# A minibinder at the surface of a Georgenia SRPBCC protein

The starting design is an 81-residue minibinder that lays two helices and an N-terminal loop against its target, an SRPBCC family protein from Georgenia. Every structure described here, like every gain, loss and neutral result, is a computational estimate and not a measurement.

Target sequence: MRRALPVPAAAAFGLLTDLAGHHRWIPLTRTDAPPAPPRPGDLLTAVTAGVLPDRMVVTEVRAPAGDTAGVLRVRKEGPLLLGPVTIAVEPAGHDRCTVRWTEEVWLRGPLPRPLTRLLLAPTLEAMTAVALRWVARHLDERRAG

Starting binder: SNIDFDKWPDEDAVLLIESSQFVIIGFMKDVAAKPDDVPEEFLDFLRQFDKQYGDAFPKIVEESKEKIRALHKKYGLPPPN

Co-folded model of the target and the binder:
């Protein structure tokens, strides 16, 4: 999922990497994560719709600097969802950025990974689309206030 | 996927997320019922899930499939499989 945001990359990155607050952007979700800023090795758990626990480990944190993108990487470690997730925040001038939220996730079990990635894709795309829309709405409200 | 969620109001995207999760879990329960080996952590999840939902789950799955079909019709998408 990709979305342009009318804010500096550092502001978007700070908001998107506040993992303890991710439940604000992801519908039907509760999160248990350390406070910002995230560090490699940090553990987090999310529960979506009260039923789907999702364990993750932070694997990379790099703040945006100049024209260099900020990057957060996590790895899903089960019980059902496995694979890497990347949130990249690319500067697009001083006051703008582009967010790319990529989930290369599959289901644990006997099914081929490409098939399970295909089954998950609409759900994950809807989640990331709503999350980035809610972030954008929040940033607009702060600018208006 | 090729779905343009920019055209979807929040409530429809949220409905797709919730309904799709139940359908996926229902599918995974069917897969786990086969004689193939299944990882223990996956079975542990299904046991916890069964404890929470029990006999209500088949109806929840069917309702979720109907909600997904209705969303696909609403947005001119092919029927889900």
């Amino acid at each position: 999922m990709r979305r342009a945001l009318p804010v500096p990359a550092a502001a978007a990155f700070g908001l998107l990497t506040d993992l303890a607050g991710h439940h604000r952007w992801i519908p039907l979700t509760r999160t248990d994560a350390p406070p910002a800023p995230p560090r490699p090795g940090d553990l987090l758990t999310a529960v979506t719709a009260g039923v789907l626990p999702d364990r993750m480990v932070v694997t990379e944190v790099r703040a945006p600097a100049g024209d260099t993108a900020g990057v957060l990487r996590v790895r899903k470690e089960g019980p059902l969802l496995l694979g890497p997730v990347t949130i990249a925040v690319e500067p697009a001038g001083h006051d703008r950025c582009t967010v790319r939220w990529t989930e290369e996730v599959w289901l644990r079990g006997p099914l081929p990974r490409p098939l399970t990635r295909l089954l998950l894709a609409p759900t994950l795309e809807a989640m990331t689309a709503v999350a980035l829309r809610w972030v954008a709405r929040h940033l607009d409200e702060r600018r208006a206030g | 996927s090729n779905i343009d969620f920019d055209k979807w109001p929040d409530e429809d995207a949220v409905l797709l997320i919730e309904s799709s999760q139940f359908v996926i879990i229902g599918f995974m329960k069917d897969v786990a019922a086969k004689p193939d080996d299944v990882p223990e952590e996956f079975l542990d999840f299904l046991r916890q899930f069964d404890k929470q939902y029990g006999d209500a789950f088949p109806k929840i799955v069917e309702e979720s499939k109907e909600k997904i079909r209705a969303l696909h019709k609403k947005y001119g998408l092919p029927p889900p499989n």

The binder's first helix runs from Asp10, which forms salt bridges with target Arg133 and Arg137, to Phe27, Met28 and Val31, which meet a nonpolar patch around target Leu107 and Leu111. Its second helix sets aromatic side chains against target Val51, Leu52, Pro79 and Leu80, while the N-terminal loop lies beside target Glu125.

Each mutant is compared with the parent sequence, meaning the best design up to that point.

## The two interface helices

V14W, in the first helix, ranks far worse than the starting design. Binder Val14 nestles against the target's loop residues Pro27 and Leu28, and with tryptophan there the complex cannot be placed reliably. The indole is probably too large for this space, though there are no dependable new contacts to inspect. Valine stays.

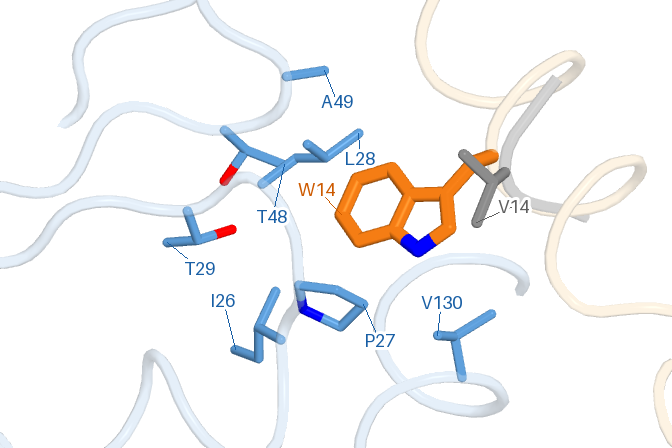
V14W is shown with the old side chain in gray, the new one in orange and target residues, including Pro27, Leu28 and Val130, in blue. The close-ups each come from a single predicted structure, whose polar contacts are dashed; a bond that most other predictions lack is treated as absent in the text.

In the second helix, Q52F gives a predicted loss. Binder Gln52 only grazes target Gly50 and Val51. Phenylalanine sits more fully against Val51, but binder Val31 loses its contact with target Leu111. A rigid ring may disturb the fit elsewhere, and it is not kept.

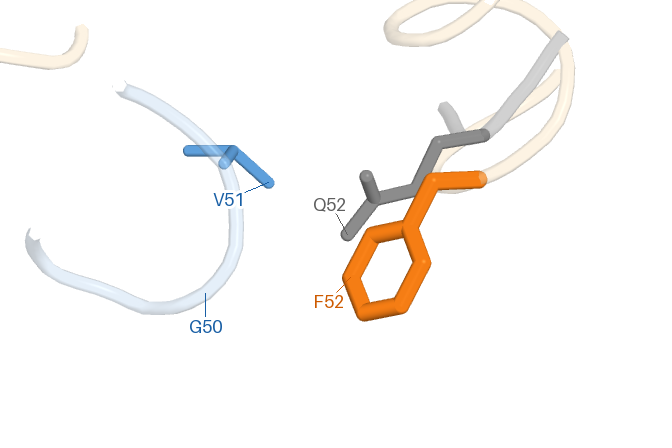
Q52F is shown beside target Gly50 and Val51.

L16F, back in the first helix, is expected to enhance affinity. Leucine hardly reaches target Ala126, whereas phenylalanine covers both Ala126 and Pro122, and the broader ring plausibly buries more of this nonpolar surface. Binder Ser20 also gains a hydrogen bond to target Thr123. In the binder's loop, Phe5 leaves target Ala129, and its backbone hydrogen bond to target Arg133 passes to Asp6. This mutant becomes the parent sequence.

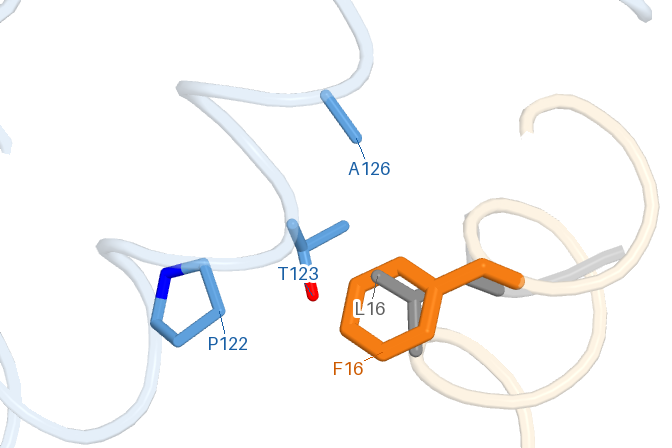
L16F is shown with target Pro122, Thr123 and Ala126.

## The N-terminal loop and the third helix

D6E ranks about level with the parent sequence. Binder Asp6 has a salt bridge to target Arg3 as well as its backbone bond to Arg133. The longer glutamate instead rests against target Met1, and binder Phe5 recovers the backbone bond. These exchanges may cancel, and aspartate remains.

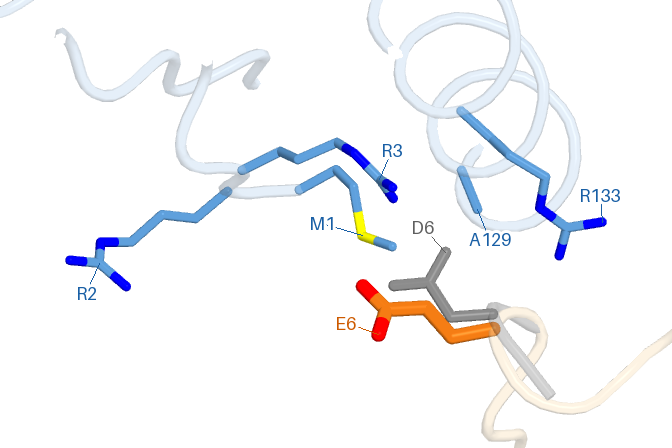
D6E is shown near target Met1, Arg3 and Arg133.

The predicted effect of A56E, in the third helix, is neutral. Neither side chain makes a lasting contact with the target, which probably explains why the added charge matters little. Elsewhere there are minor rearrangements around target Leu107, Arg108 and Gly109. The substitution is not carried forward.

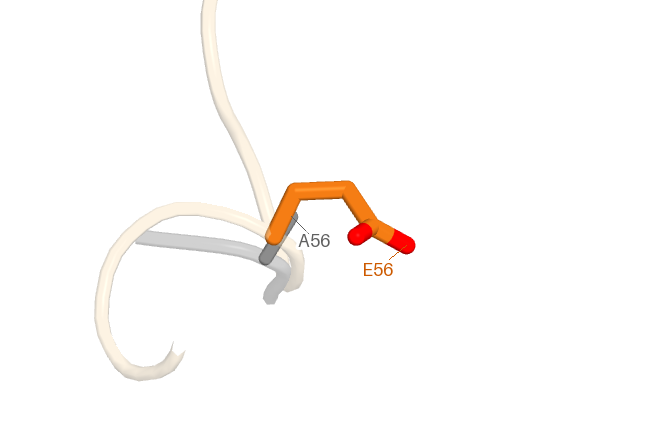
A56E is shown with no target residue close enough to draw.

## Along the helical face

With I17V, the mutant scores below the parent sequence. Both side chains reach from the first helix to target Ala126 and Met127, so the contacts alone do not explain the loss. Valine is one carbon smaller and may fill the same space less snugly. Isoleucine is retained.

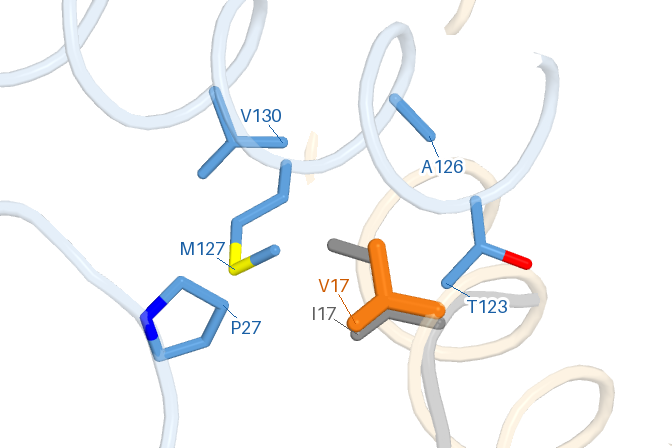
I17V is shown among target Pro27, Thr123, Ala126, Met127 and Val130.

A13T, one helical turn earlier, leaves the ranking essentially unchanged. Binder Ala13 brushes target Val130 and Arg133, while threonine leans on target Ala126. That new contact may be offset by binder Asp6 losing its backbone bond to target Arg133 and binder Ile24 parting from target Leu107. Alanine stays.

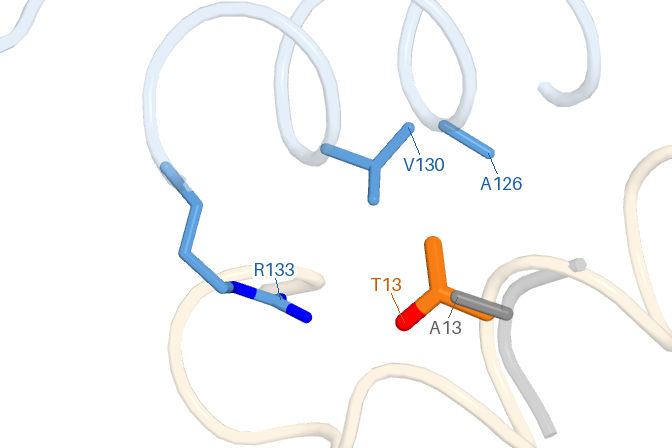
A13T is shown with target Ala126, Val130 and Arg133.

Q52M produces neither a predicted gain nor a loss, and is not adopted. Where glutamine skims target Gly50, methionine lies against target Val51. Phenylalanine reaches Val51 too, so nonpolar contact from this position seems to offer little in itself. The flexible methionine may simply be easier to accommodate than a ring.

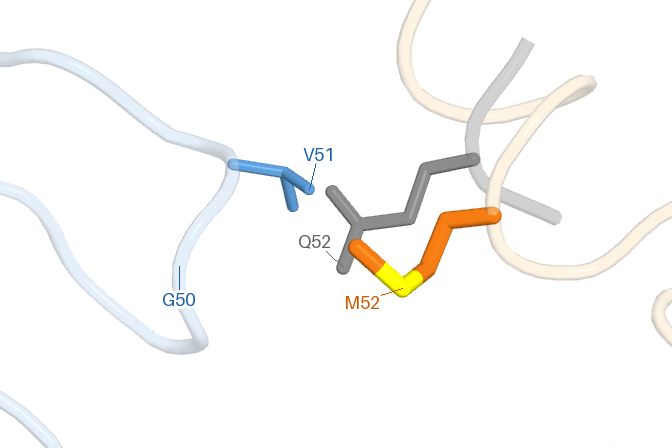
Q52M is shown beside target Gly50 and Val51.

F27Y, late in the first helix, scores about the same as the parent sequence. Binder Phe27 touches target Leu111 and Leu119, but tyrosine holds no persistent contact, and binder Ile24 loses target Leu107. A hydroxyl is a poor match for leucines, so the contacts do not explain why the ranking holds. Phenylalanine remains.

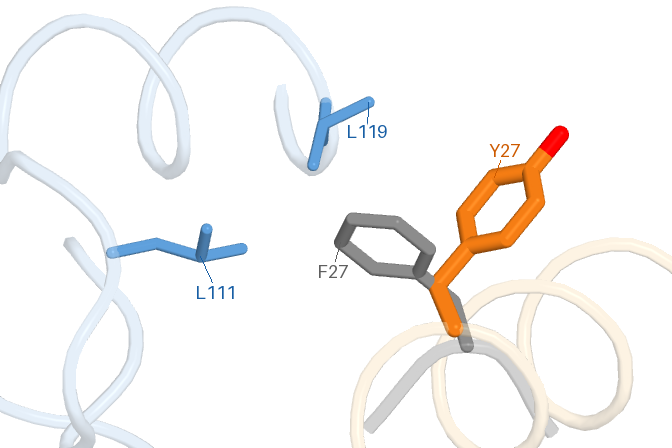
F27Y is shown with target Leu111 and Leu119.

For F22Y, in the same helix, the predicted effect is neutral. Either ring lies against target Val51, suggesting that there is room for the hydroxyl but little use for it. Binder Phe42 picks up target Arg108 as binder Ile24 releases target Leu107. The parent sequence is unchanged.

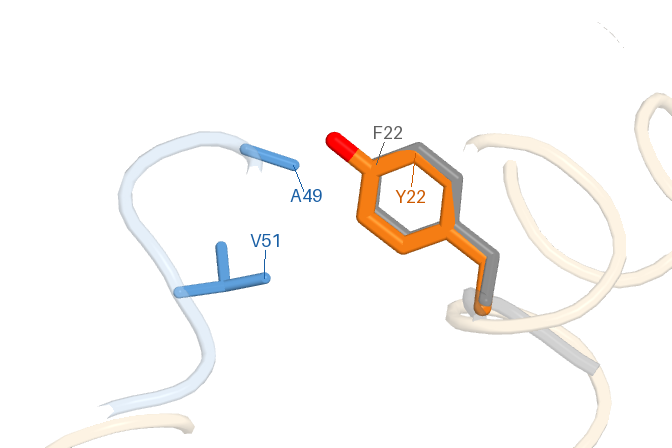
F22Y is shown next to target Ala49 and Val51.

## The N-terminus and the start of the second helix

S1G is expected to leave affinity about where it is. Binder Ser1 touches target Pro122 and hydrogen-bonds to target Glu125 through both backbone and side chain, whereas glycine keeps no stable contact. Bonds at a mobile chain end compete with water and may be worth little. Serine is kept.

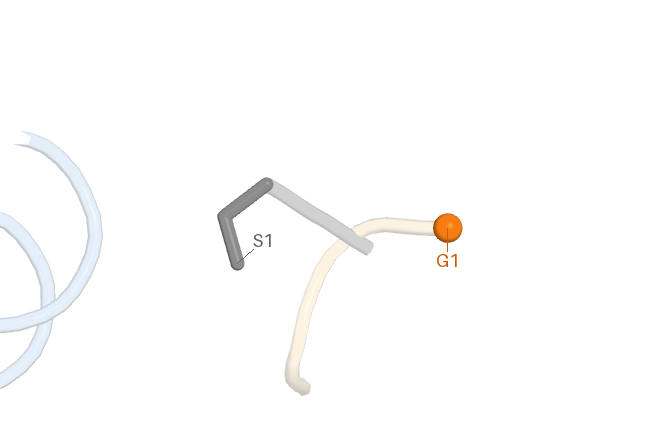
S1G is shown with the old binder laid onto the new pose and no target residue close enough to draw.

F42L ranks better than the parent sequence. Binder Phe42 rests on target Leu80, while leucine makes only light contact with target Leu80, Arg108 and Gly109. Its neighbours gain, however: binder Pro39 meets Gly109, and binder Glu41 settles against Arg108. The smaller side chain may let this end of the helix seat closer to the target loop. The parent sequence is now L16F/F42L.

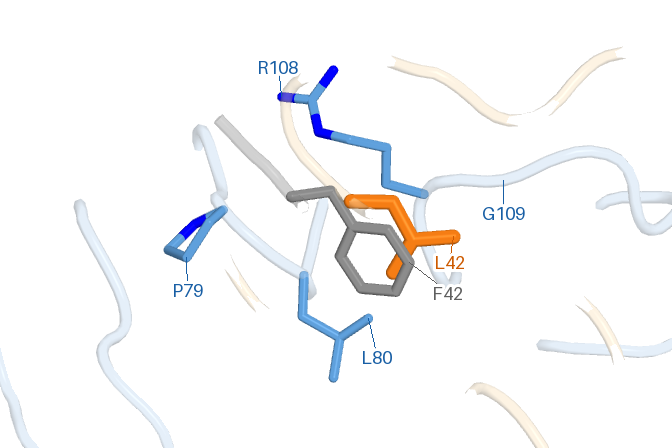
F42L is shown among target Pro79, Leu80, Arg108 and Gly109.

## Facing the target helix

S20Y, midway along the binder's first helix, is expected to reduce affinity. Serine fits against target Thr123 and hydrogen-bonds to it, but tyrosine loses the bond and makes only glancing contact. Its hydroxyl probably sits too far from the backbone to serve the same role. Binder Phe5 also gains target Ala129, while binder Ser1 loses target Pro122. Ser20 stays.

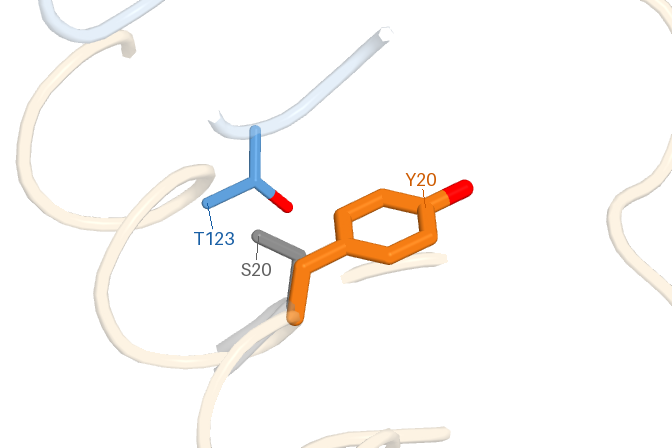
S20Y is shown beside target Thr123.

D6E, now made on L16F/F42L, ranks on a par with that parent sequence. Here aspartate has just the salt bridge to target Arg3. Glutamate preserves it and adds contact with target Met1 and a backbone bond to target Arg133. Two different contact patterns with the same outcome suggest an adaptable loop, and aspartate is again retained.

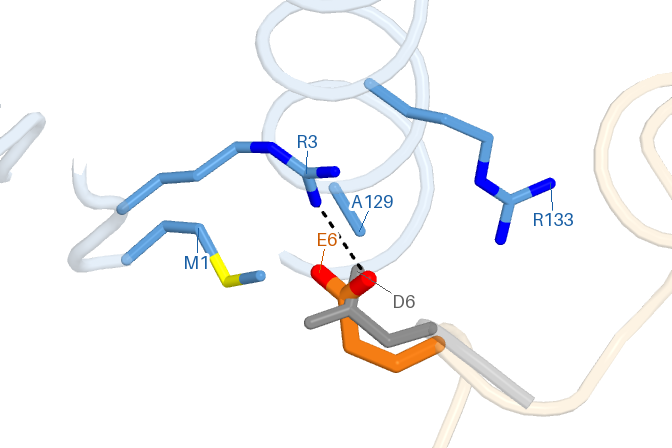
D6E is shown with target Met1, Arg3, Ala129 and Arg133.

P9S, just before the first helix, makes no appreciable difference to the ranking. Proline and serine each sit at the fringe of target Arg133, and the loop does not appear to depend on proline's rigidity. The substitution is left out.

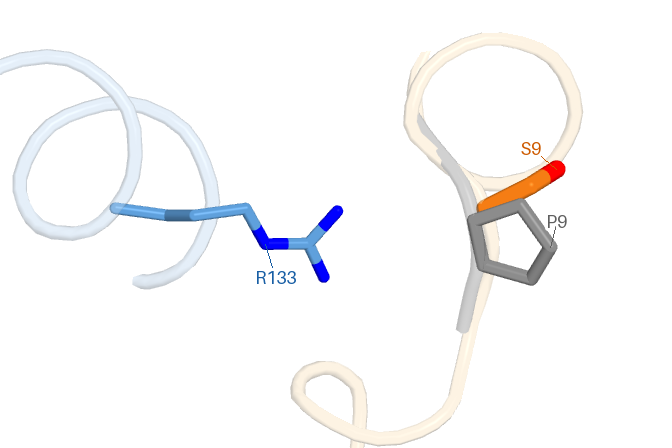
P9S is shown near target Arg133.

## The second helix beside target Val51

F49V brings a predicted gain and is carried forward. Binder Phe49 lies against target Val51, which valine scarcely reaches, so the local contact does not explain the result. Binder Leu42 does gain firmer contact with target Arg108, and removing the ring may allow the second helix to settle more favorably.

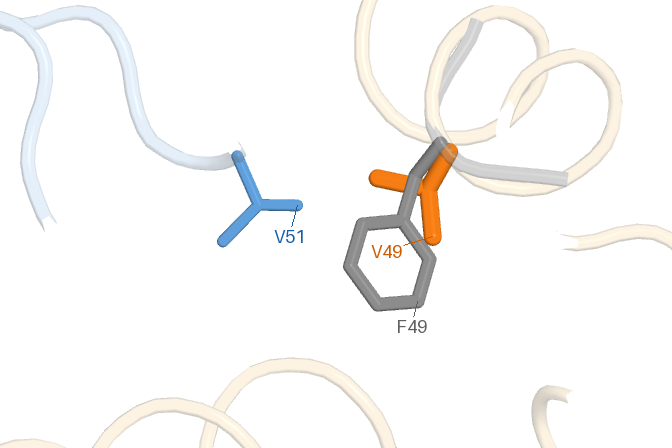
F49V is shown beside target Val51.

## The interface as a whole

The best design overall is L16F/F42L/F49V. It ranks far better than the starting design, and its interface is predicted with confidence.

Final binder: SNIDFDKWPDEDAVLFIESSQFVIIGFMKDVAAKPDDVPEELLDFLRQVDKQYGDAFPKIVEESKEKIRALHKKYGLPPPN

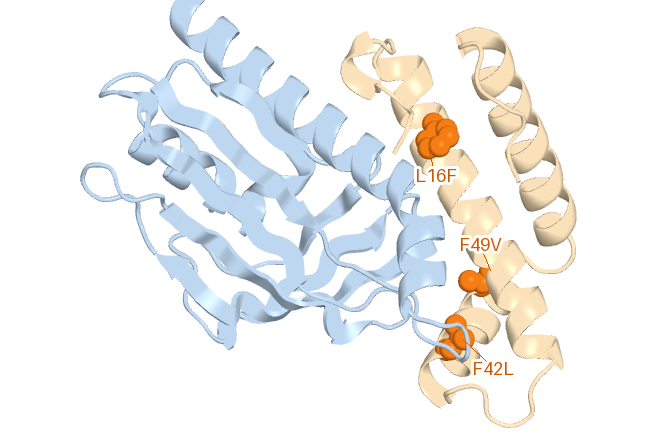
The final complex is shown with the target in pale blue, the binder in pale orange and the side chains that differ from the start as orange spheres.

Against this target, the predictions favor a first helix with closely matched side-chain sizes. That means a compact valine at binder position 14 against target Pro27 and Leu28, phenylalanine at 16 over target Pro122 and Ala126, isoleucine at 17 against target Ala126 and Met127, and a small hydrogen-bonding serine at 20 beside target Thr123. In the second helix, they favor the smaller aliphatic leucine at 42 and valine at 49 over phenylalanine.

The modelled interface also rests on acidic binder residues, with Asp10 paired to target Arg133 and Arg137 and Glu41 to target Arg55 and Arg108. Binder Met28, Val31 and Phe45 cover the target's leucine- and proline-rich patches. None of these positions is varied, so their importance is inferred from the structure alone.

The substitutions tried at binder positions 1, 6, 9, 13, 22, 27 and 56 are tolerated without predicted benefit, as is methionine at 52. The predictions argue against shortening binder Ile17 and against placing bulky aromatic side chains at 14, 20 or 52.